Scientist: The target is 5-carboxymethyl-2-hydroxymuconate isomerase from Pseudomonadota: MPHCVIECPAELAQAPQIMPLMQAVHQAAVASGLFETPDIKVRVLPSAHYLVGGQPDAFVHVTTHILAGRSEQQKKQLADAVARAACAQLPQVAMITSEVRDIQREAYSNRRQAMAG

The starting antibody Fv, numbered sequentially along each chain, is: VH: EVKLVESGGGLVKPGGSLKLSCTASGITSRYGAMSWVRQIPEKRLEWVASIVLGFILLYPDSVKGRFTISRDNVRNILYLQMSSLRSEDTALYYCARGLSLDYWGQGTLVTVSS VL: DIVMTQAAFSNPVTLGTSASISCRSTKSVVNFLGETQLYWYLQKPGQSPQLLIYQLSNRASGVPDRFSSSGSGTDFTLRISRVEAEDVGVYYCAQSVDYLWTFGGGTKLEIK

The predicted pose of the binder on its target:
């Protein structure tokens, strides 16, 4: 159940480049082989105010939330693939970062679980 | 105070080239959005180029491939390189600041005529 | 392309009365973030355009509160209460969805 959350300047979120960026992140998650394609969710959280090195420079940070159970190597490979995809879309943005975070299975729910009553 | 001064306008023949400049002074961010907007005298305004975040370059179809916006971030000068000029490009060219075009220069006149 | 349409003229107004200027778009002017990217500009005779209203209803710095803007969907209105002589000029609406600006043709406001 991956949630790929893209944080970036609000200016970039409003630009035509945002949809290709979201699509590239989606495709990186598909290419990882770790997920069923319909389960991959990508969204943008724009920042209205931001500093990079003390200046209002562009940045992109992607956090991919996945259910716990993948190896550290699998998570690193996914983080790298997502970062590479973002870099390819935005060669002018120096500050591109990506991380993978585990969701605790015991604290996770979804529609199927909630409705299974 | 913010001040925008355009220059580089003039008379040019169809098919010719011209480079406009806009010097910005006062409180401006060199990473902020900048745009070129033109106006046929006493007629409508037409947007022709924007630069956002220093690298997002945007144009309407009417000038795409003929006009190039660029910015010297060190000197805080905005440029519009125009090529393959046509008579319909005759206008007063303004530079304007920001995502809301909140400050405008006085404009520089470009005349494209045989 | 999103086409912005305005009537070329308003009826001349008497000083101190209210005026309304209409603007219509061919498509929604709401951006990816849900913000309505509608703008109003005034061009006084012999001057550059000046920003009045940004993002539908926010007055720019220094713009008197007698200027207001409202609308929804594709229909927008600029209202000027207590019109003053300095309000003479051409009023433009504009949209900036995806940073692809288009301007209305302008509406000329005249004082009787």
């Amino acid at each position: 159940m991956p949630h790929c959350v893209i944080e970036c300047p609000a200016e970039l979120a409003q630009a035509p480049q945002i949809m290709p960026l979201m699509q590239a992140v989606h495709q990186a998650a598909v290419a990882s082989g770790l997920f069923e394609t319909p389960d991959i969710k990508v969204r943008v959280l724009p920042s209205a105010h931001y500093l990079v090195g003390g200046q209002p420079d562009a940045f992109v940070h992607v956090t991919t939330h996945i259910l716990a159970g993948r190896s550290e190597q699998q998570k690193k490979q996914l983080a790298d693939a997502v970062a590479r995809a973002a870099c390819a879309q935005l060669p002018q943005v120096a500050m591109i970062t990506s991380e993978v975070r585990d969701i605790q299975r015991e604290a996770y729910s979804n529609r199927r679980q909630a409705m299974a009553g | 105070e913010v001040k925008l001064v355009e220059s580089g306008g003039g008379l040019v023949k169809p098919g010719g080239s011209l480079k406009l400049s806009c010097t910005a002074s006062g409180i401006t961010s060199r990473y902020g959005a900048m745009s070129w907007v033109r106006q046929i005298p006493e007629k409508r305004l037409e947007w022709v180029a924007s630069i956002v975040l220093g690298f997002i370059l945007l144009y309407p179809d009417s000038v795409k491939g003929r006009f190039t916006i660029s910015r010297d971030n060190v000197r805080n000068i905005l440029y519009l390189q125009m090529s393959s000029l046509r008579s319909e490009d005759t206008a007063l060219y303004y530079c304007a600041r920001g995502l809301s075009l909140d400050y405008w220069g006085q404009g520089t006149l470009v005349t494209v005529s045989s | 392309d999103i086409v912005m349409t305005q009537a070329a003229f308003s009826n001349p107004v008497t000083l101190g009365t209210s005026a309304s200027i209409s603007c219509r778009s061919t498509k929604s002017v709401v951006n990816f973030l849900g913000e309505t990217q509608l703008y109003w500009y005034l061009q006084k005779p012999g001057q550059s355009p000046q920003l009045l209203i940004y993002q539908l209803s926010n007055r720019a710095s220094g713009v008197p509160d007698r200027f207001s803007s409202s609308g929804s969907g594709t229909d927008f209105t600029l209202r000027i209460s207590r019109v003053e002589a300095e309000d003479v000029g051409v009023y433009y609406c504009a949209q900036s969805v995806d940073y692809l600006w288009t301007f209305g043709g302008g509406t000329k406001l005249e004082i009787k």

Colleague: The structures and effects on binding all come from prediction, so they are plausible estimates rather than measurements.

Scientist: What happens with L to Y at position 33 of the light chain, in CDR-L1?

Colleague: Predicted binding is essentially unchanged. The leucine rests against the target's A13, Q14 and P46. Tyrosine keeps A13, hydrogen-bonds to its backbone and reaches V44, but gives up Q14 and P46, while neighboring light F32 loses V44. That looks like an even trade, and the starting design remains the reference.

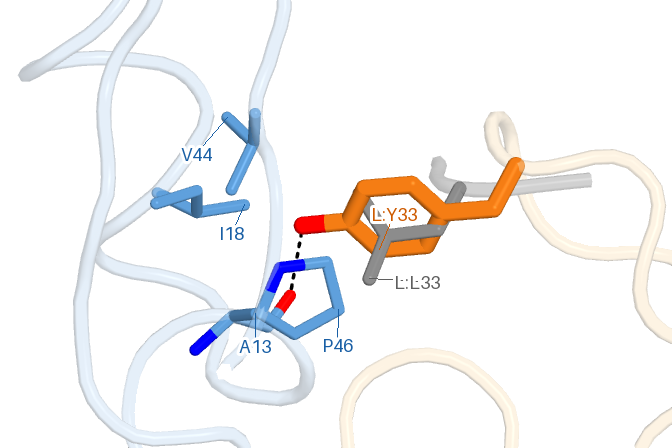
Light L to Y at position 33, with the old binder laid onto the new pose, the old side chain gray, the new one orange, and target A13, I18, V44 and P46 blue. Dashes in these pictures mark polar contacts in a single prediction; only those that persist from model to model count as bonds in the text.

Scientist: And F to S at heavy position 55, in CDR-H2?

Colleague: That mutant is predicted to bind much more weakly. The phenylalanine lies against Q92 and V93 in a target loop, and with serine the antibody has no reliable placement at all. A small polar side chain presumably cannot replace the nonpolar surface the ring buries. The phenylalanine stays.

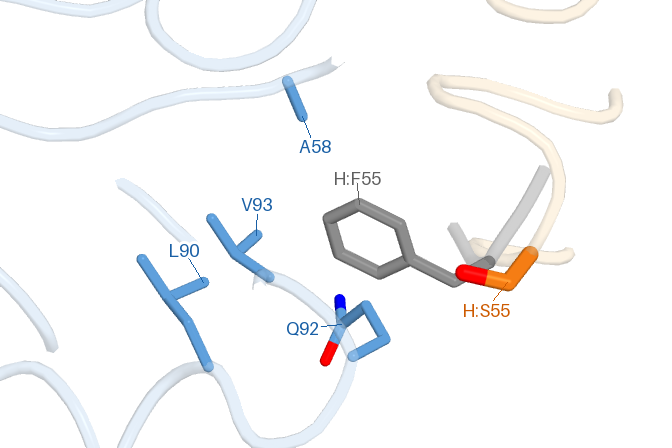
Heavy F to S at position 55, with target A58, L90, Q92 and V93.

Scientist: What about two heavy changes together, L to I at position 53 and F to W at position 55?

Colleague: The pair comes out far behind in the prediction and is dropped. In the reference, heavy L53 sits against the target's E11 and L12, and heavy F55 against Q92 and V93. The mutant's pose is too uncertain to read contacts from. Both replacements are hydrophobic, so shape may be the problem: isoleucine branches nearer the backbone, and tryptophan is bulkier. Either or both could be responsible.

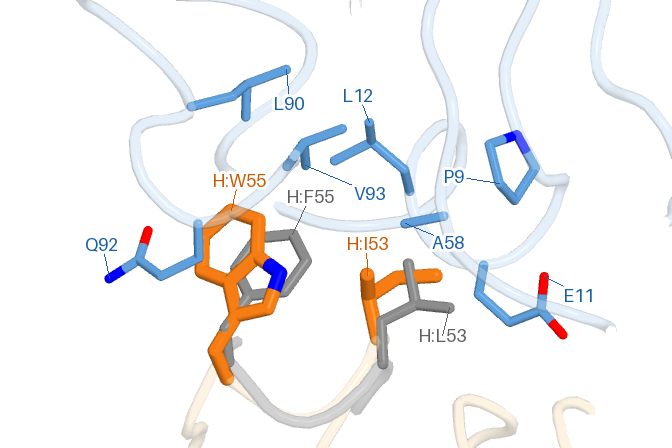
Heavy L to I at position 53 and F to W at position 55, with target E11, L12, Q92 and V93 among the residues drawn.

Scientist: How does L to I fare at heavy position 99, in CDR-H3?

Colleague: It makes no real difference to predicted binding. Both side chains touch the target's E11. Some contacts slip elsewhere, including heavy Y31 with P56 and heavy I56 with A15, at no evident cost. The site seems to accept either aliphatic shape, and the reference keeps leucine.

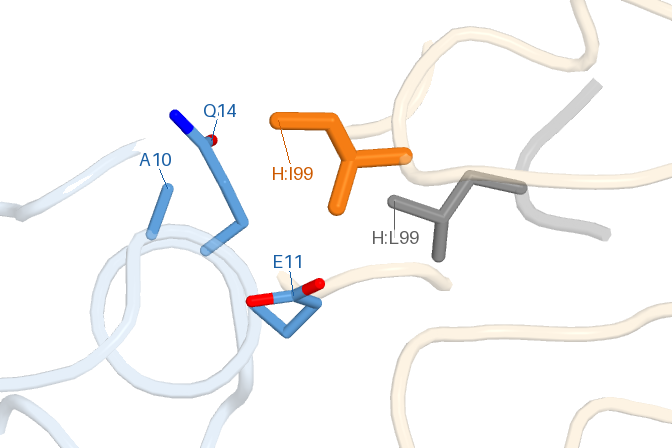
Heavy L to I at position 99, with target A10, E11 and Q14.

Scientist: What does D to W do at light position 98, in CDR-L3?

Colleague: It is predicted to improve binding. Aspartate touches only the target's P16, whereas tryptophan spreads over Q14, A15, P16, I18 and M19. This largely helical patch is mostly nonpolar, so a broad ring probably suits it better than a short carboxylate that prefers water. This mutant becomes the reference.

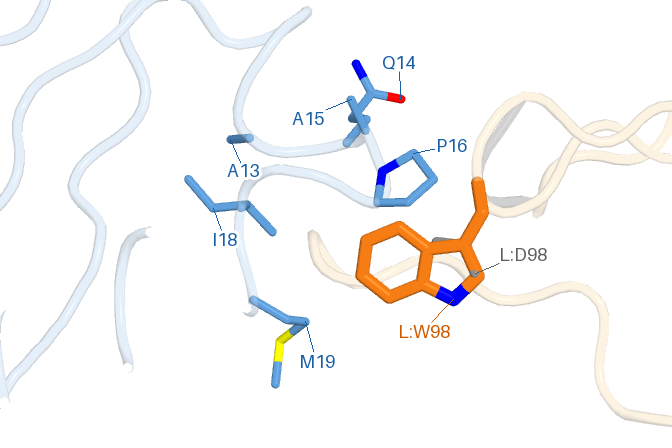
Light D to W at position 98, with target A13, Q14, A15, P16, I18 and M19.

Scientist: With that in place, what about F to I at light position 32, in CDR-L1?

Colleague: Predicted binding is reduced. In the reference, the phenylalanine nestles against the target's I18, M19 and V44, while isoleucine only grazes A13. The hydrogen bond from heavy Y31 to target D57 also goes, as does the contact of light L33 with A13. Isoleucine probably lacks the reach to cover this hydrophobic patch, so phenylalanine is retained.

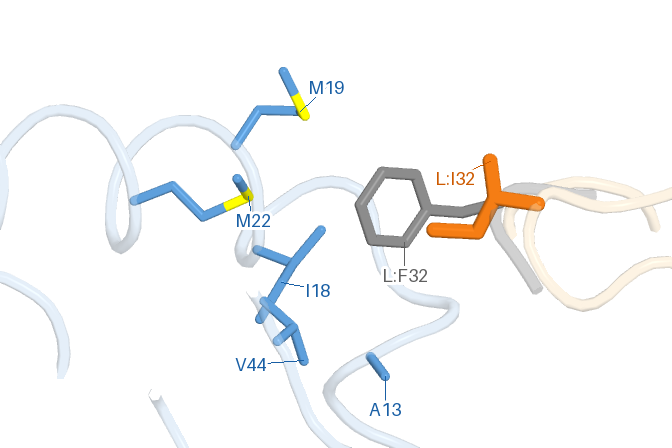
Light F to I at position 32, with target A13, I18, M19, M22 and V44.

Scientist: And Y to P at light position 99, in CDR-L3?

Colleague: This mutant is predicted to bind more weakly. Tyrosine lies along the target's E11, Q14 and A15 and hydrogen-bonds to the E11 backbone. Proline makes no consistent contact, and the antibody shifts. Light F32 gains Q14 and P46, but the hydrogen bonds from heavy Y31 to D57 and light N31 to Q14 disappear. Proline may be too short, or may constrain the loop awkwardly. The reference stands.

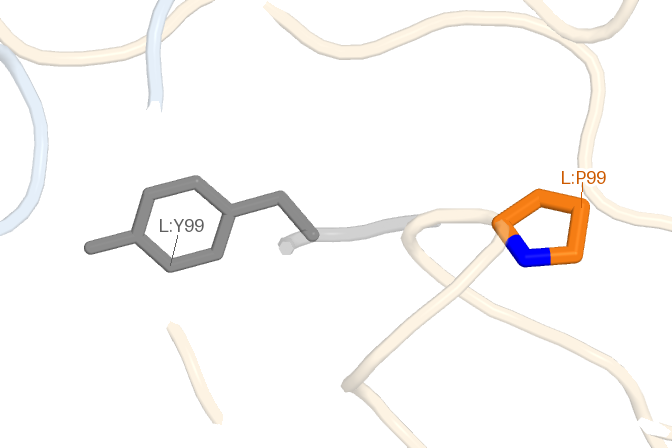
Light Y to P at position 99, with the old binder laid onto the new pose and no target residue near enough to draw.

Scientist: What comes of Y to R at heavy position 31, in CDR-H1?

Colleague: It comes out about level in the prediction. Tyrosine touches the target's P56 and D57 and hydrogen-bonds to D57. Arginine keeps P56 and exchanges D57 for a salt bridge with E11 and a hydrogen bond to Y50. Charged groups pay a price for shedding water, which may be why the salt bridge brings no net gain. The change is not kept.

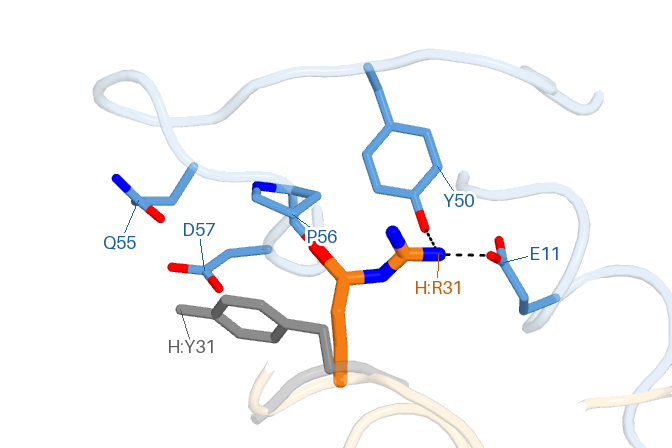
Heavy Y to R at position 31, with target E11, Y50, Q55, P56 and D57.

Scientist: What about Y to I at light position 99?

Colleague: Predicted binding is improved, making this the new reference. Isoleucine keeps the target's Q14 and A15 but loses E11, including the backbone hydrogen bond. Heavy Y31 and light N31 lose their hydrogen bonds too. Meanwhile heavy L53 gains A58, heavy F55 gains L90, and heavy L99 gains A10. My inference is that a compact side chain lets the heavy loops settle closer, provided it still holds Q14 and A15, which proline does not.

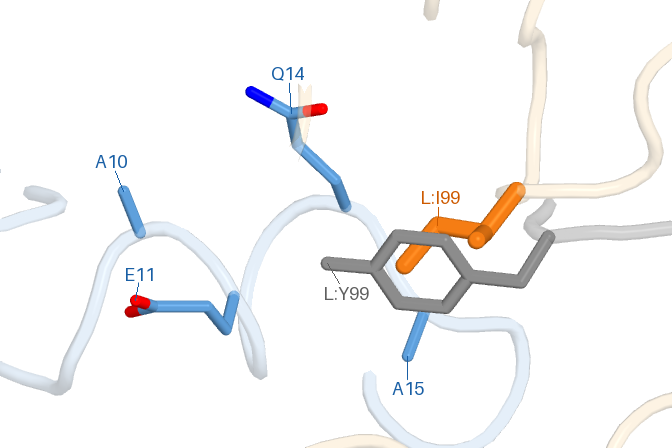
Light Y to I at position 99, with target A10, E11, Q14 and A15.

Scientist: And L to Y at heavy position 99?

Colleague: That is predicted to impair binding severely. Leucine now lies against the target's A10 and E11. Tyrosine hydrogen-bonds to E11 but loses A10, and the pose moves. Heavy L53 comes off E11 and L12, and light F32 comes off I18. New contacts from heavy Y31 and F55 apparently do not compensate. The ring may be too large here, so leucine stays.

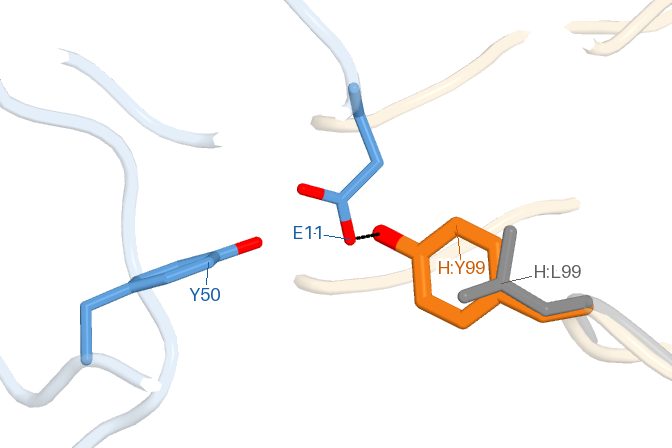
Heavy L to Y at position 99, with the old binder laid onto the new pose, and target E11 and Y50.

Scientist: What happens with Y to E at heavy position 31 together with G to N at heavy position 32?

Colleague: The double mutant is predicted to bind more tightly and becomes the reference. Glycine only brushes the target's E11, whereas asparagine rests against it and hydrogen-bonds to Y50 and the backbone of P56. Heavy R30 also gains a hydrogen bond to that backbone. At position 31, tyrosine's contact with D57 gives way to a glutamate near E11, where like charges should repel. The new hydrogen bonds are a plausible explanation, but neither change is tested alone, so the gain belongs to the pair.

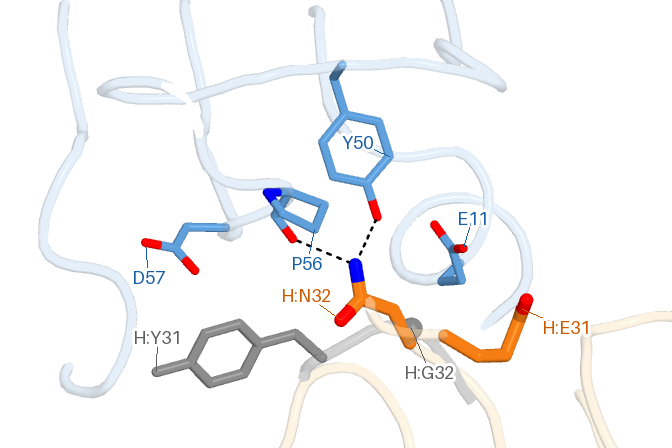
Heavy Y to E at position 31 and G to N at position 32, with target E11, Y50, P56 and D57.

Scientist: How about R to K at heavy position 30, in the same loop?

Colleague: Predicted binding holds about steady. Lysine preserves arginine's salt bridge with the target's D57 and its contact with P56, but not the hydrogen bond to the P56 backbone. That bond therefore seems dispensable, with either positive side chain serving. The reference keeps arginine.

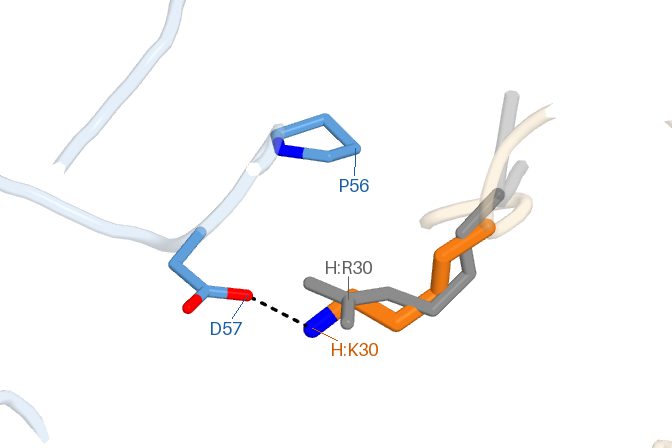
Heavy R to K at position 30, with target P56 and D57.

Scientist: And I to Y at light position 99, restoring the original residue?

Colleague: It comes out behind in the prediction. Both residues touch the target's Q14 and A15, and tyrosine recovers E11 and its backbone hydrogen bond. Light W98 gains Q14, but heavy L99 loses A10. This agrees with the earlier comparison and suggests that the hydrogen bond is worth less than the fit isoleucine allows. Isoleucine is retained.

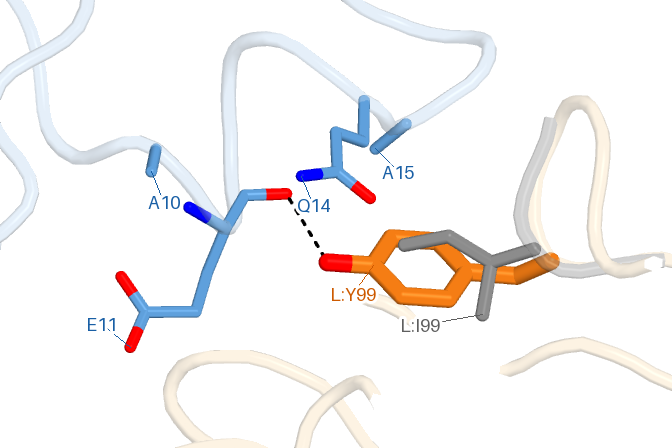
Light I to Y at position 99, with target A10, E11, Q14 and A15.

Scientist: What does L to F do at heavy position 99?

Colleague: The mutant is predicted to bind more weakly, so the reference is unchanged. Phenylalanine keeps the target's E11 but trades A10 for Q14. Heavy L53 loses P9, although light F32 and L33 gain contacts. The contacts alone do not clearly explain the decline. Still, both aromatic replacements fall behind while isoleucine is tolerated, which points to a preference for a smaller aliphatic side chain.

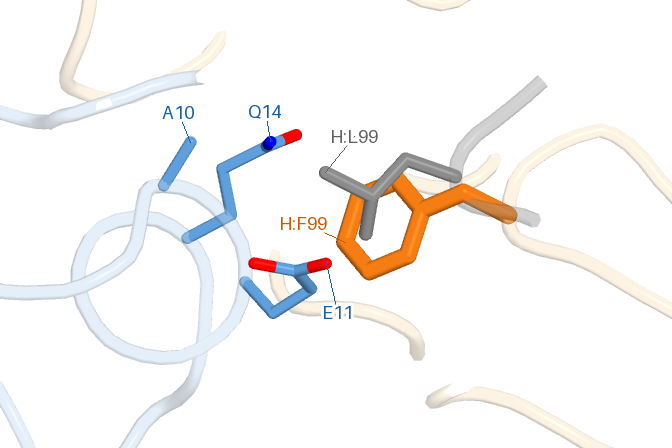
Heavy L to F at position 99, with target A10, E11 and Q14.

Scientist: And N to D at heavy position 32?

Colleague: This change is predicted to impair binding and is set aside. Asparagine touches the target's E11 and hydrogen-bonds to Y50 and the P56 backbone, while aspartate holds no stable contact. Heavy L53 also loses P9 and A58. Aspartate is nearly the same shape, but its side chain cannot donate a hydrogen bond to a backbone carbonyl and brings negative charge toward E11. Either could explain the loss.

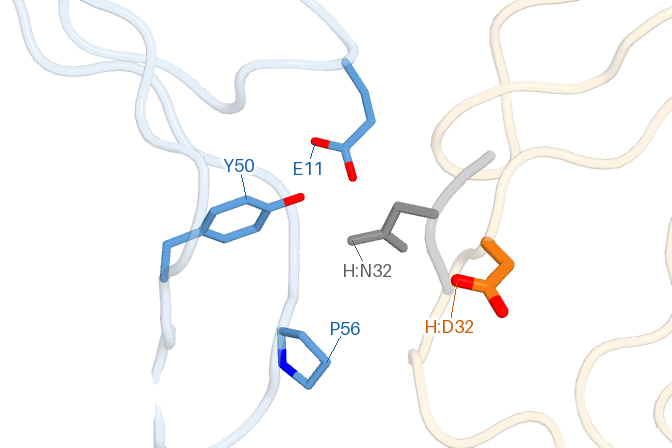
Heavy N to D at position 32, with target E11, Y50 and P56.

Scientist: Which design is best overall?

Colleague: The one with light D to W at position 98 and Y to I at position 99, plus heavy Y to E at position 31 and G to N at position 32. It is predicted to bind far more tightly than the start, with a confidently modelled interface.

Its sequences are: VH: EVKLVESGGGLVKPGGSLKLSCTASGITSRENAMSWVRQIPEKRLEWVASIVLGFILLYPDSVKGRFTISRDNVRNILYLQMSSLRSEDTALYYCARGLSLDYWGQGTLVTVSS VL: DIVMTQAAFSNPVTLGTSASISCRSTKSVVNFLGETQLYWYLQKPGQSPQLLIYQLSNRASGVPDRFSSSGSGTDFTLRISRVEAEDVGVYYCAQSVWILWTFGGGTKLEIK

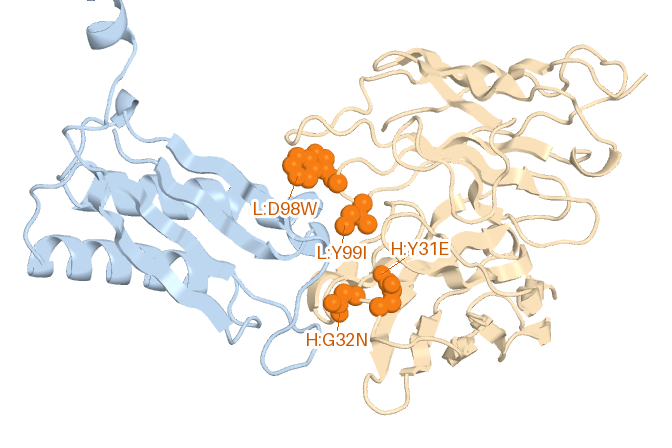
The whole final complex, with the target pale blue, the binder pale orange, and side chains that differ from the start as orange spheres.

Scientist: So what does this target want from a binder?

Colleague: The predictions favor well-fitted hydrophobic contacts with a polar edge. In the light chain, that means aromatic rings at positions 32 and 98, with F32 covering the target's I18, M22 and V44, and W98 covering A15, P16, I18 and M19. Light position 99 does best with isoleucine against Q14 and A15.

In the heavy chain, they favor keeping F55 against the target's L90, Q92 and V93, and a medium aliphatic residue at position 99 beside A10 and E11. Heavy L53 contacts P9, E11, L12 and A58, though it is never changed alone. The polar edge pairs a neutral amide at heavy position 32 with target Y50 and the P56 backbone, and arginine or lysine at heavy position 30 with D57. Heavy position 31 seems more tolerant, with no evidence that glutamate itself helps.

The predictions argue against serine at heavy 55, isoleucine at heavy 53 combined with tryptophan at 55, aspartate at heavy 32, isoleucine at light 32, proline at light 99, and aromatic rings at position 99 of either chain. An extra hydrogen bond or salt bridge does not reliably improve predicted binding, especially when it disturbs the surrounding fit.